# Side-chain replacements in an antibody Fv against a bacterial VOC family protein

The binder, an antibody Fv, covers a patch of loops, strands and a short stretch of helix on a bacterial VOC family protein. Every structure here is predicted, and every statement about binding is inferred from those predictions rather than measured.

Target: MILGIEHTAIASPDPAALAQWYVDTLGFVINYRGSTAFFVKAPNGTMIEIIPAEGDRGGNTLKTPGLRHLALTVGDFEAALAELRAKNVHFLSEPSESKGNKVVFFTDPEGNILHLLYRATPLA

Starting design: VH: EVQLQQSGPELVKPGASVKISCKASGYTFTRYMIHWVKQSHGKSLEWVGYTVLLIDYKGYNQKFKSKATLTLDNSSRTAYMELRSLTSEDSAVYYCVRVPIGRDGGLFDYWGQGTTLTVSS VL: DIKMTQSPSSMYASLGERVTITCKASQGISNQVSWFQQKPGKSPKTLIYRASTLNDGVPSRFSGSGSGQDYSLTISSLEYEDMGIYYCLQYYEQRNTFGAGTKLELK

Computed backbone of the complex, before any changes:
């Protein structure tokens, strides 16, 4: 029936610039350029759609209902972290580790919440 | 207009605790981190730590981890720093300062007026 | 923790003089340096972030430079209102540390 999540969407006041940031900083590729929207594709085939926004950004905290963040899978957490630090990415937290799972929170240039994720043991 | 209004001066005895407040207004509270900075004797600045409401996170300078507790109250748009087991070494001016999320992490763009803490016997 | 060695600790300078204050980090910090000015009785103000980016409203006579471990703040032509204490801050690895400060006084 349902096979999976094909993409998620982000509304952006500047879709071209945000798409390019995902390319330059996170190593995604732009695999579709529409008249107003972009898709950026991760190495594993998952995608983010970036569409034009209107209005002002509202607040979104840990407890605000709705979609909250994107978790980004990495193979080598320390290498990815070092690369993002060298690119002066805006981190929200220090890295943390619990039971072999490693996480660090950061944002894209528009303040959308992302985190790196390494799991020593994948969830079944 | 943007304001970070800190609580007034404190004169306290050694061994006590104090809770300094930093009330934010004139901006969207969730779009900024709040950092805390200690200034001793009108000279050295030391970073105490920070809070990020967006992800309910608190980060501390290791030197202050046993001394300070940082909290946030979104409903009142107020950040707090509690200092415990006070000694004369804790006498200082303490600042809260905001840092915009999604911009550079070193952009300390608005500072509170400071809170003077005097610990004397 | 990354140490920031700031020099000089104090200096005297004349109006119109070119002034340079330096900070050396104990490791590479990828240009993650801010510079602050504090006038007596006032809160600090940010002059420069990301080593060389001028904060809004800061006069163009201020500039920042450097890379790796070595960073500088320069005032191209000193003005009367530039007296005060100047600090660098590194913010690499989310563990912020300040330099000890440079007190700048009129000669």

Residues are numbered sequentially along each chain, not by an antibody scheme. Initially, the heavy chain contacts the target's loop around T61, a hydrophobic group comprising L92, F105 and I113, and nearby H90. The light chain meets target R85, N88, S93 and E94. Each design is compared with the current lead, at first the starting design.

## Light-chain S30T

Light-chain S30T, in CDR-L1, is predicted to bind worse and is dropped. Serine only grazes target R85 and A86, and threonine, with its extra methyl group, only grazes R85 and N88. Heavy-chain D56 gains a salt bridge to target K63, so the contacts do not explain the decline.

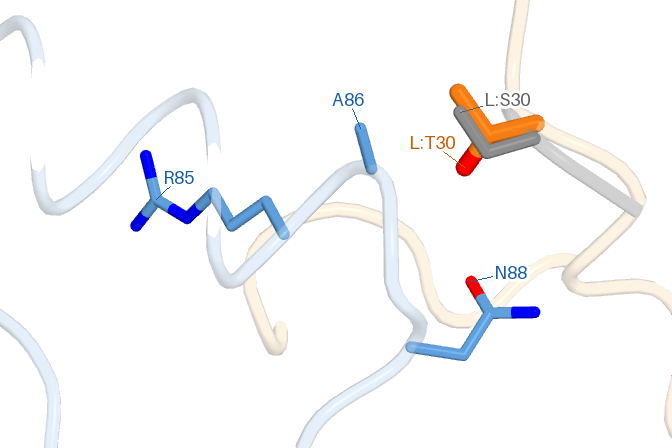
Light-chain S30T beside target R85, A86 and N88, with the old side chain gray, the new one orange and target residues blue. Each close-up shows one of several predicted models, with close polar atoms joined by dashes; the description keeps to bonds found in a majority of the models.

## Heavy-chain Y50M and Y57F

Together, the CDR-H2 replacements Y50M and Y57F are strongly disfavored by the calculation, and neither is kept. The tyrosines hydrogen-bond to the backbone of target L92 and E94, respectively. Methionine scarcely reaches L92, while phenylalanine lies against target S93 and E94 without a hydrogen bond. Light-chain E93 and Q94 also lose polar contacts with target R85. Removing both hydroxyls may loosen the interface, but the two effects cannot be separated.

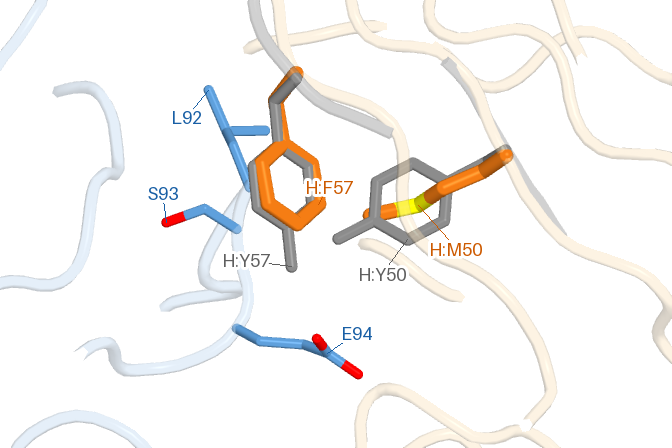
Heavy-chain Y50M and Y57F with target L92, S93 and E94.

## Heavy-chain R103Y

With R103Y in CDR-H3, the design is less likely to bind, by the model, and the current lead stands. The arginine's backbone hydrogen-bonds to target H90, whereas tyrosine makes only marginal contact there. Because the lost bond involves the main chain, the aromatic ring may act indirectly, by shifting the loop.

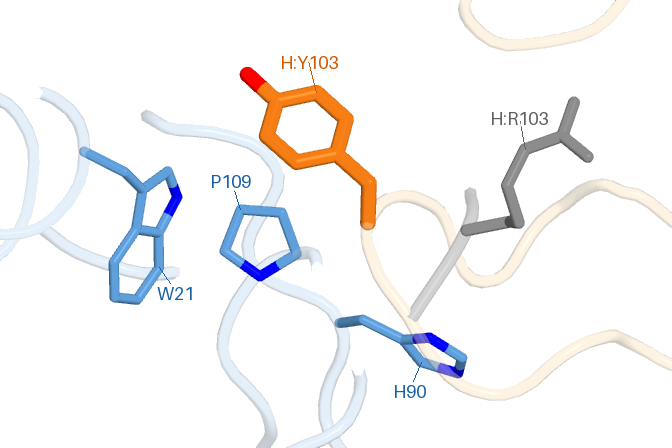
Heavy-chain R103Y with target W21, H90 and P109.

## Heavy-chain R103L

Leucine at the same position, R103L, is predicted to bind much worse and is discarded. The backbone bond to target H90 again disappears. In addition, light-chain Q32 loses its packing against target N88, and light-chain Q94 its hydrogen bond to target R85. This loop position seems to suit a flexible, charged side chain better than a hydrophobic one.

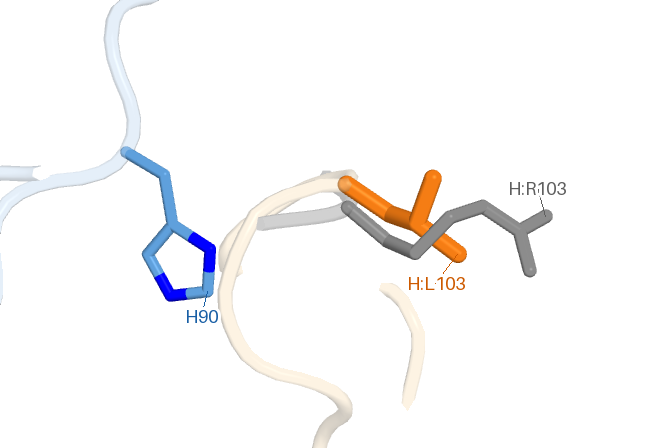
Heavy-chain R103L with target H90.

## Light-chain E93T

The calculation favors light-chain E93T, in CDR-L3, and this design becomes the current lead. Glutamate lies against target R85 and forms a salt bridge with it, while the shorter, neutral threonine hardly meets it.

Heavy-chain I55 and I101 gain packing against target L62 and T107, respectively, and heavy-chain D56 pairs with target K63. Meanwhile, heavy-chain M33 leaves target L92, and heavy-chain G102 and R103 lose their backbone bonds to target H90. The benefit may come from this resettling. Neither the R85 salt bridge nor those H90 bonds appear essential, so loss of the R103 bond cannot alone explain the two preceding results.

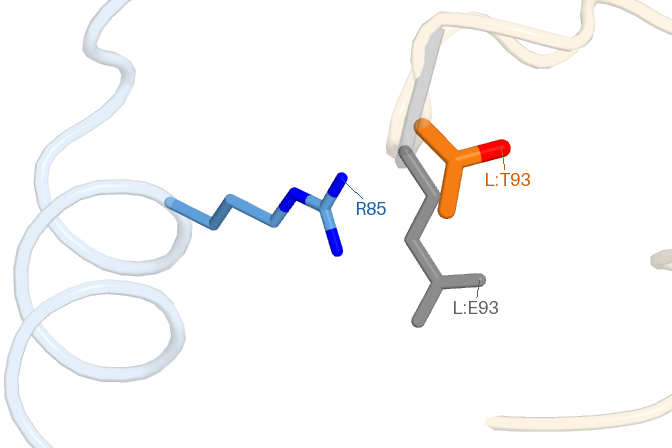
Light-chain E93T with target R85.

## Light-chain Y92F

Light-chain Y92F, also in CDR-L3, is predicted to be harmless but offers no gain, so tyrosine stays. Both rings rest against target R85, which suggests that the aromatic surface supplies the contact and the hydroxyl adds little.

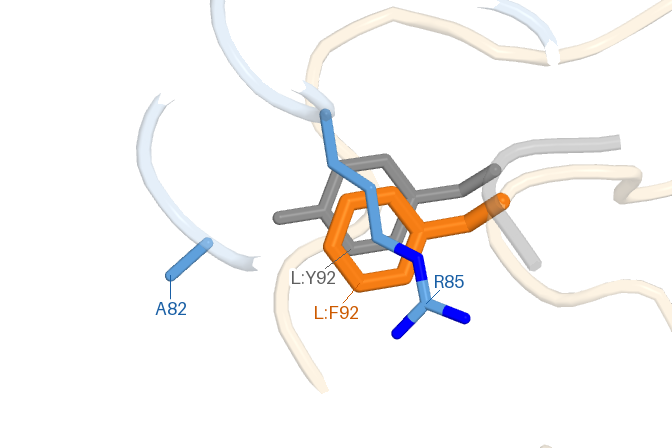
Light-chain Y92F with target A82 and R85.

## Heavy-chain Y57W

Predicted binding is essentially unchanged by Y57W in CDR-H2, which is not adopted. Tryptophan keeps the packing against target S93 and E94 but lacks tyrosine's hydrogen bond to the E94 backbone. Light-chain Y92 gains a backbone bond to target R85, and heavy-chain I55 loses contact with target L62. The hydroxyl at position 57 thus looks dispensable, at least when a larger ring takes over.

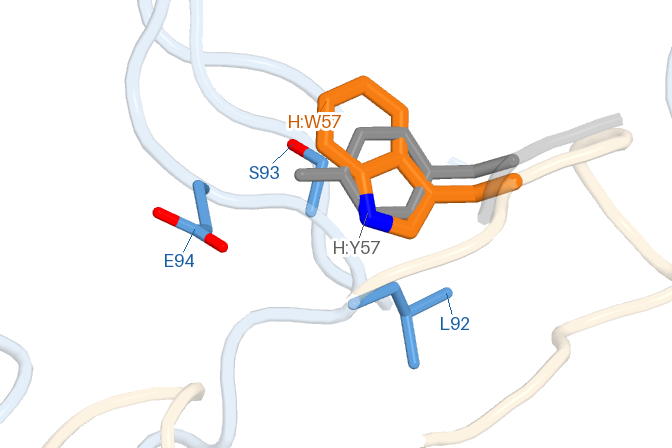
Heavy-chain Y57W with target L92, S93 and E94.

## Heavy-chain M33Y

The CDR-H1 replacement M33Y is predicted to impair binding, and the current lead is retained. Methionine simply lies against target H90, whereas tyrosine adds hydrogen bonds to H90 and to the backbone of target F91. However, heavy-chain Y50 and V52 lose their packing against target L92, and heavy-chain I101 leaves target T107. The bulky ring may buy its polar contacts at the expense of its neighbors' fit.

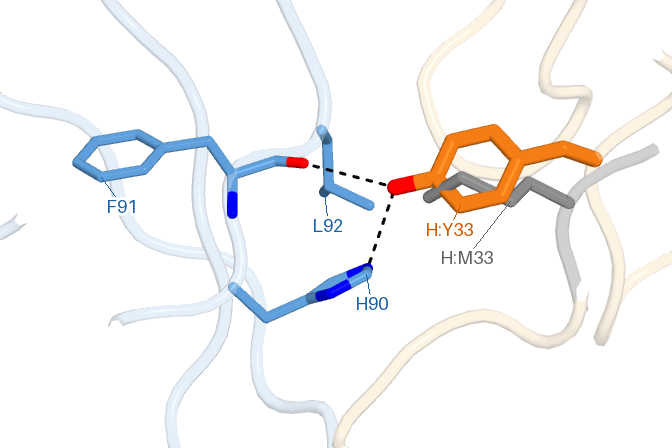
Heavy-chain M33Y with target H90, F91 and L92.

## Heavy-chain T28N and light-chain S30Y

Heavy-chain T28N in CDR-H1 and light-chain S30Y in CDR-L1 are jointly predicted to improve binding, and both enter the current lead. Threonine has no stable target contact, but asparagine, with its polar amide, hydrogen-bonds to the backbone of target G58. Tyrosine packs against target A86, which serine only brushes. Heavy-chain R31 also gains a bond to the backbone of target N60, and heavy-chain M33 returns to target L92. Both edges of the interface gain contact, though neither replacement can be credited alone.

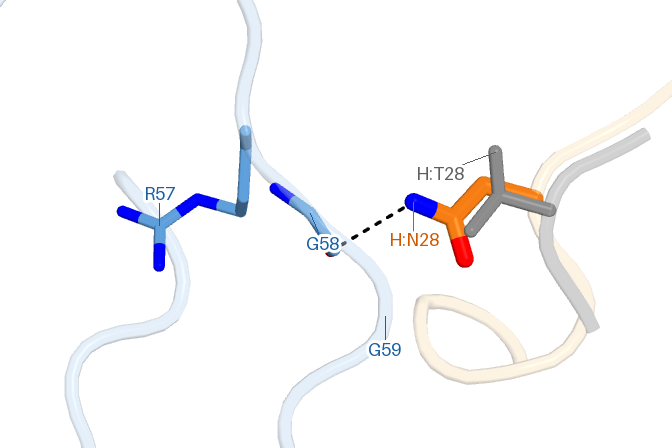
Heavy-chain T28N with target R57, G58 and G59.

## Heavy-chain I55F

I55F, in CDR-H2, makes the design far less likely to bind, by the model, and is rejected. Isoleucine nestles among target L62, L92, F105 and I113. With phenylalanine, the calculation finds no reliable placement for the antibody, so new contacts cannot be assigned. A plausible inference is that this hydrophobic site fits a compact, branched side chain but cannot accommodate a rigid ring.

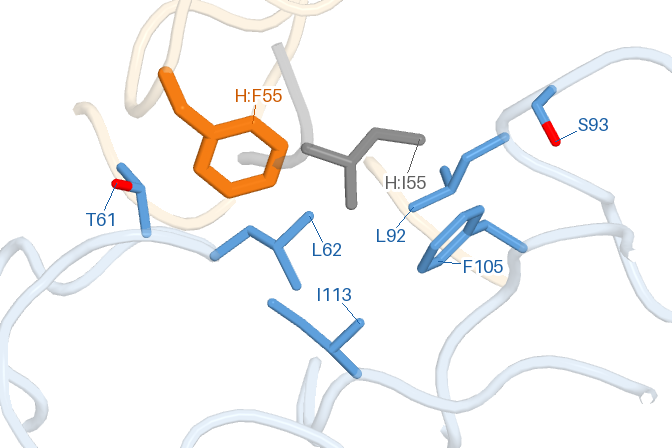
Heavy-chain I55F, laid onto the earlier design's pose, with target T61, L62, L92, S93, F105 and I113.

## Heavy-chain N28L and I55F

Combining N28L in CDR-H1 with I55F is predicted to be very harmful, and the current lead is unchanged. The binding position is again uncertain. Leucine has no side-chain group that could reproduce asparagine's bond to target G58, but I55F alone is already strongly disfavored, so the cost of N28L is unknown.

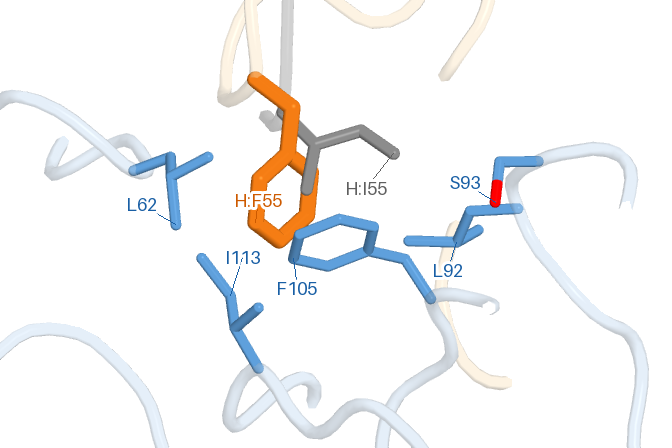
Heavy-chain I55F, laid onto the earlier design's pose, with target L62, L92, S93, F105 and I113.

## Heavy-chain M33E

M33E, in CDR-H1, is predicted to be helpful and is carried into the current lead. Methionine contacts target H90 and L92. Glutamate gives up L92 but keeps the H90 packing and adds a hydrogen bond to that histidine.

CDR-H3 also shifts: heavy-chain I101 leaves target T107, heavy-chain G102 bonds to T107 through its backbone, and heavy-chain R103 gains packing and a backbone-to-backbone bond with target P109. Tyrosine at position 33 also bonds to H90, so glutamate's advantage may lie in doing so without displacing heavy-chain Y50 and V52 from target L92.

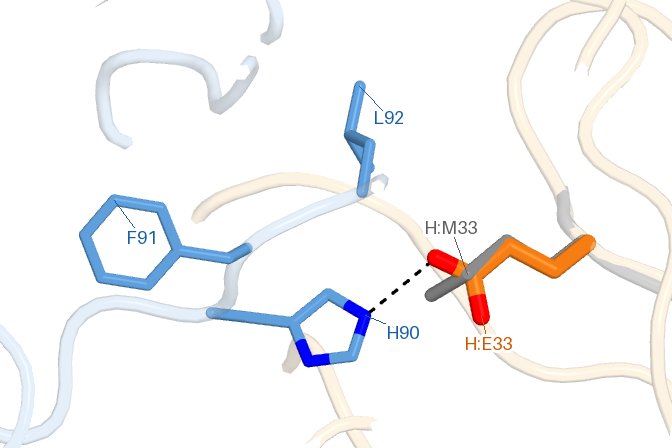
Heavy-chain M33E with target H90, F91 and L92.

## Heavy-chain I101P

The model strongly disfavors I101P in CDR-H3, so isoleucine stays. It packs against target L92, whereas proline makes no lasting contact. Heavy-chain R103 also loses both interactions with target P109, and heavy-chain T30 leaves target G59, although light-chain R50 now meets target N88. Proline probably both removes useful hydrophobic surface and constrains the loop backbone.

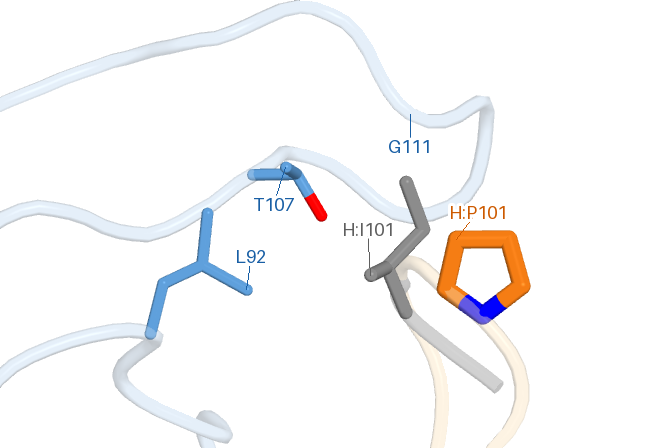
Heavy-chain I101P with target L92, T107 and G111.

## Heavy-chain P100R

P100R, the neighboring CDR-H3 replacement, makes no appreciable difference to predicted binding and is not kept. Proline and arginine both sit at the fringe of target H90. Such limited contact may explain why a large change in size and charge is tolerated.

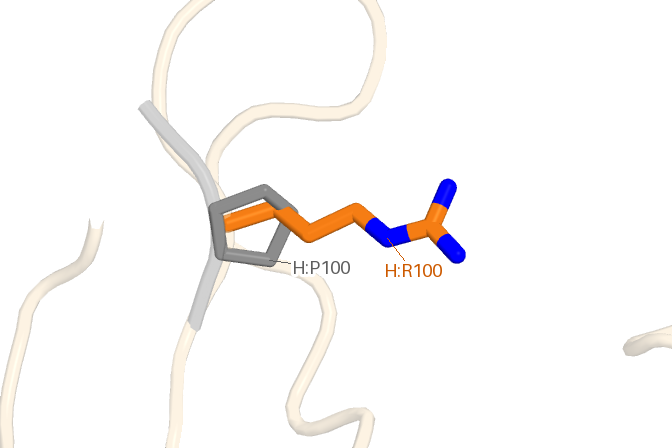
Heavy-chain P100R, with no target residue close enough to be drawn.

## Heavy-chain R103A and light-chain Y30R

The design with heavy-chain R103A in CDR-H3 and light-chain Y30R in CDR-L1 is predicted to bind far worse and is set aside. Alanine still touches target P109 but loses the backbone-to-backbone bond. Light-chain R30 keeps tyrosine's contact with target A86, while placing a positive charge near target R85. Heavy-chain E33 loses packing against target H90, heavy-chain G106 its backbone bond to H90, and light-chain Q32 its bond to the R85 backbone. Either replacement could be responsible.

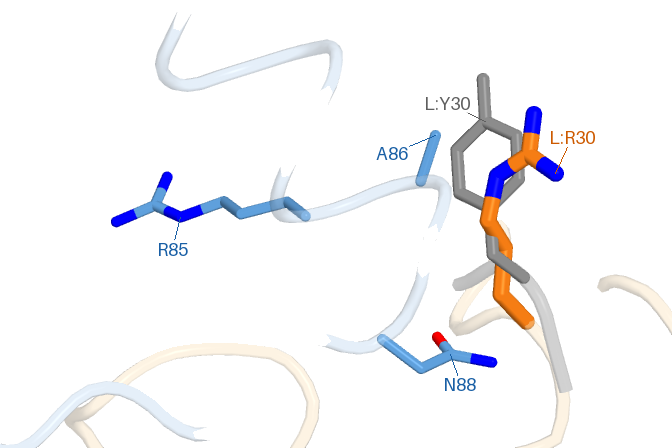
Light-chain Y30R with target R85, A86 and N88.

## Overall best design

The best design carries heavy-chain T28N and M33E with light-chain S30Y and E93T. It is predicted to bind far better than the starting design, and its modelled interface is confident.

Final design: VH: EVQLQQSGPELVKPGASVKISCKASGYNFTRYEIHWVKQSHGKSLEWVGYTVLLIDYKGYNQKFKSKATLTLDNSSRTAYMELRSLTSEDSAVYYCVRVPIGRDGGLFDYWGQGTTLTVSS VL: DIKMTQSPSSMYASLGERVTITCKASQGIYNQVSWFQQKPGKSPKTLIYRASTLNDGVPSRFSGSGSGQDYSLTISSLEYEDMGIYYCLQYYTQRNTFGAGTKLELK

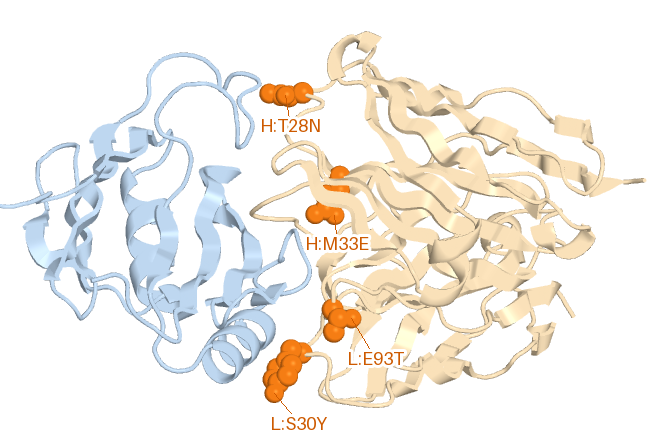
The final complex, with the target pale blue, the binder pale orange and side chains that differ from the start as orange spheres.

## What the target wants from a binder

The predictions favor a closely fitted hydrophobic center. Heavy-chain I55 supplies a branched aliphatic side chain to target L62, L92, F105 and I113, while heavy-chain Y50, V52 and I101 surround L92. Beside this center, target H90 is best served by a slender hydrogen-bonding partner, glutamate at heavy-chain 33. Arginine is preferred at heavy-chain 103, by target P109, and either tyrosine or tryptophan at heavy-chain 57 covers target S93 and E94.

On the light chain, the predictions favor an aromatic ring at 92 against target R85, and threonine over glutamate at 93. Light-chain Q32 and Q94 provide hydrogen bonds around R85, and light-chain R95 pairs with target E94, though these three positions are not varied. At the edges, heavy-chain N28 and light-chain Y30 are favored as a pair.

The calculation argues against aromatic bulk at heavy-chain 33 or 55, proline at heavy-chain 101, tyrosine or leucine at heavy-chain 103, and threonine at light-chain 30. It also disfavors heavy-chain Y50M with Y57F, and heavy-chain R103A with light-chain Y30R. An added hydrogen bond or salt bridge appears worthwhile only when the surrounding fit is preserved.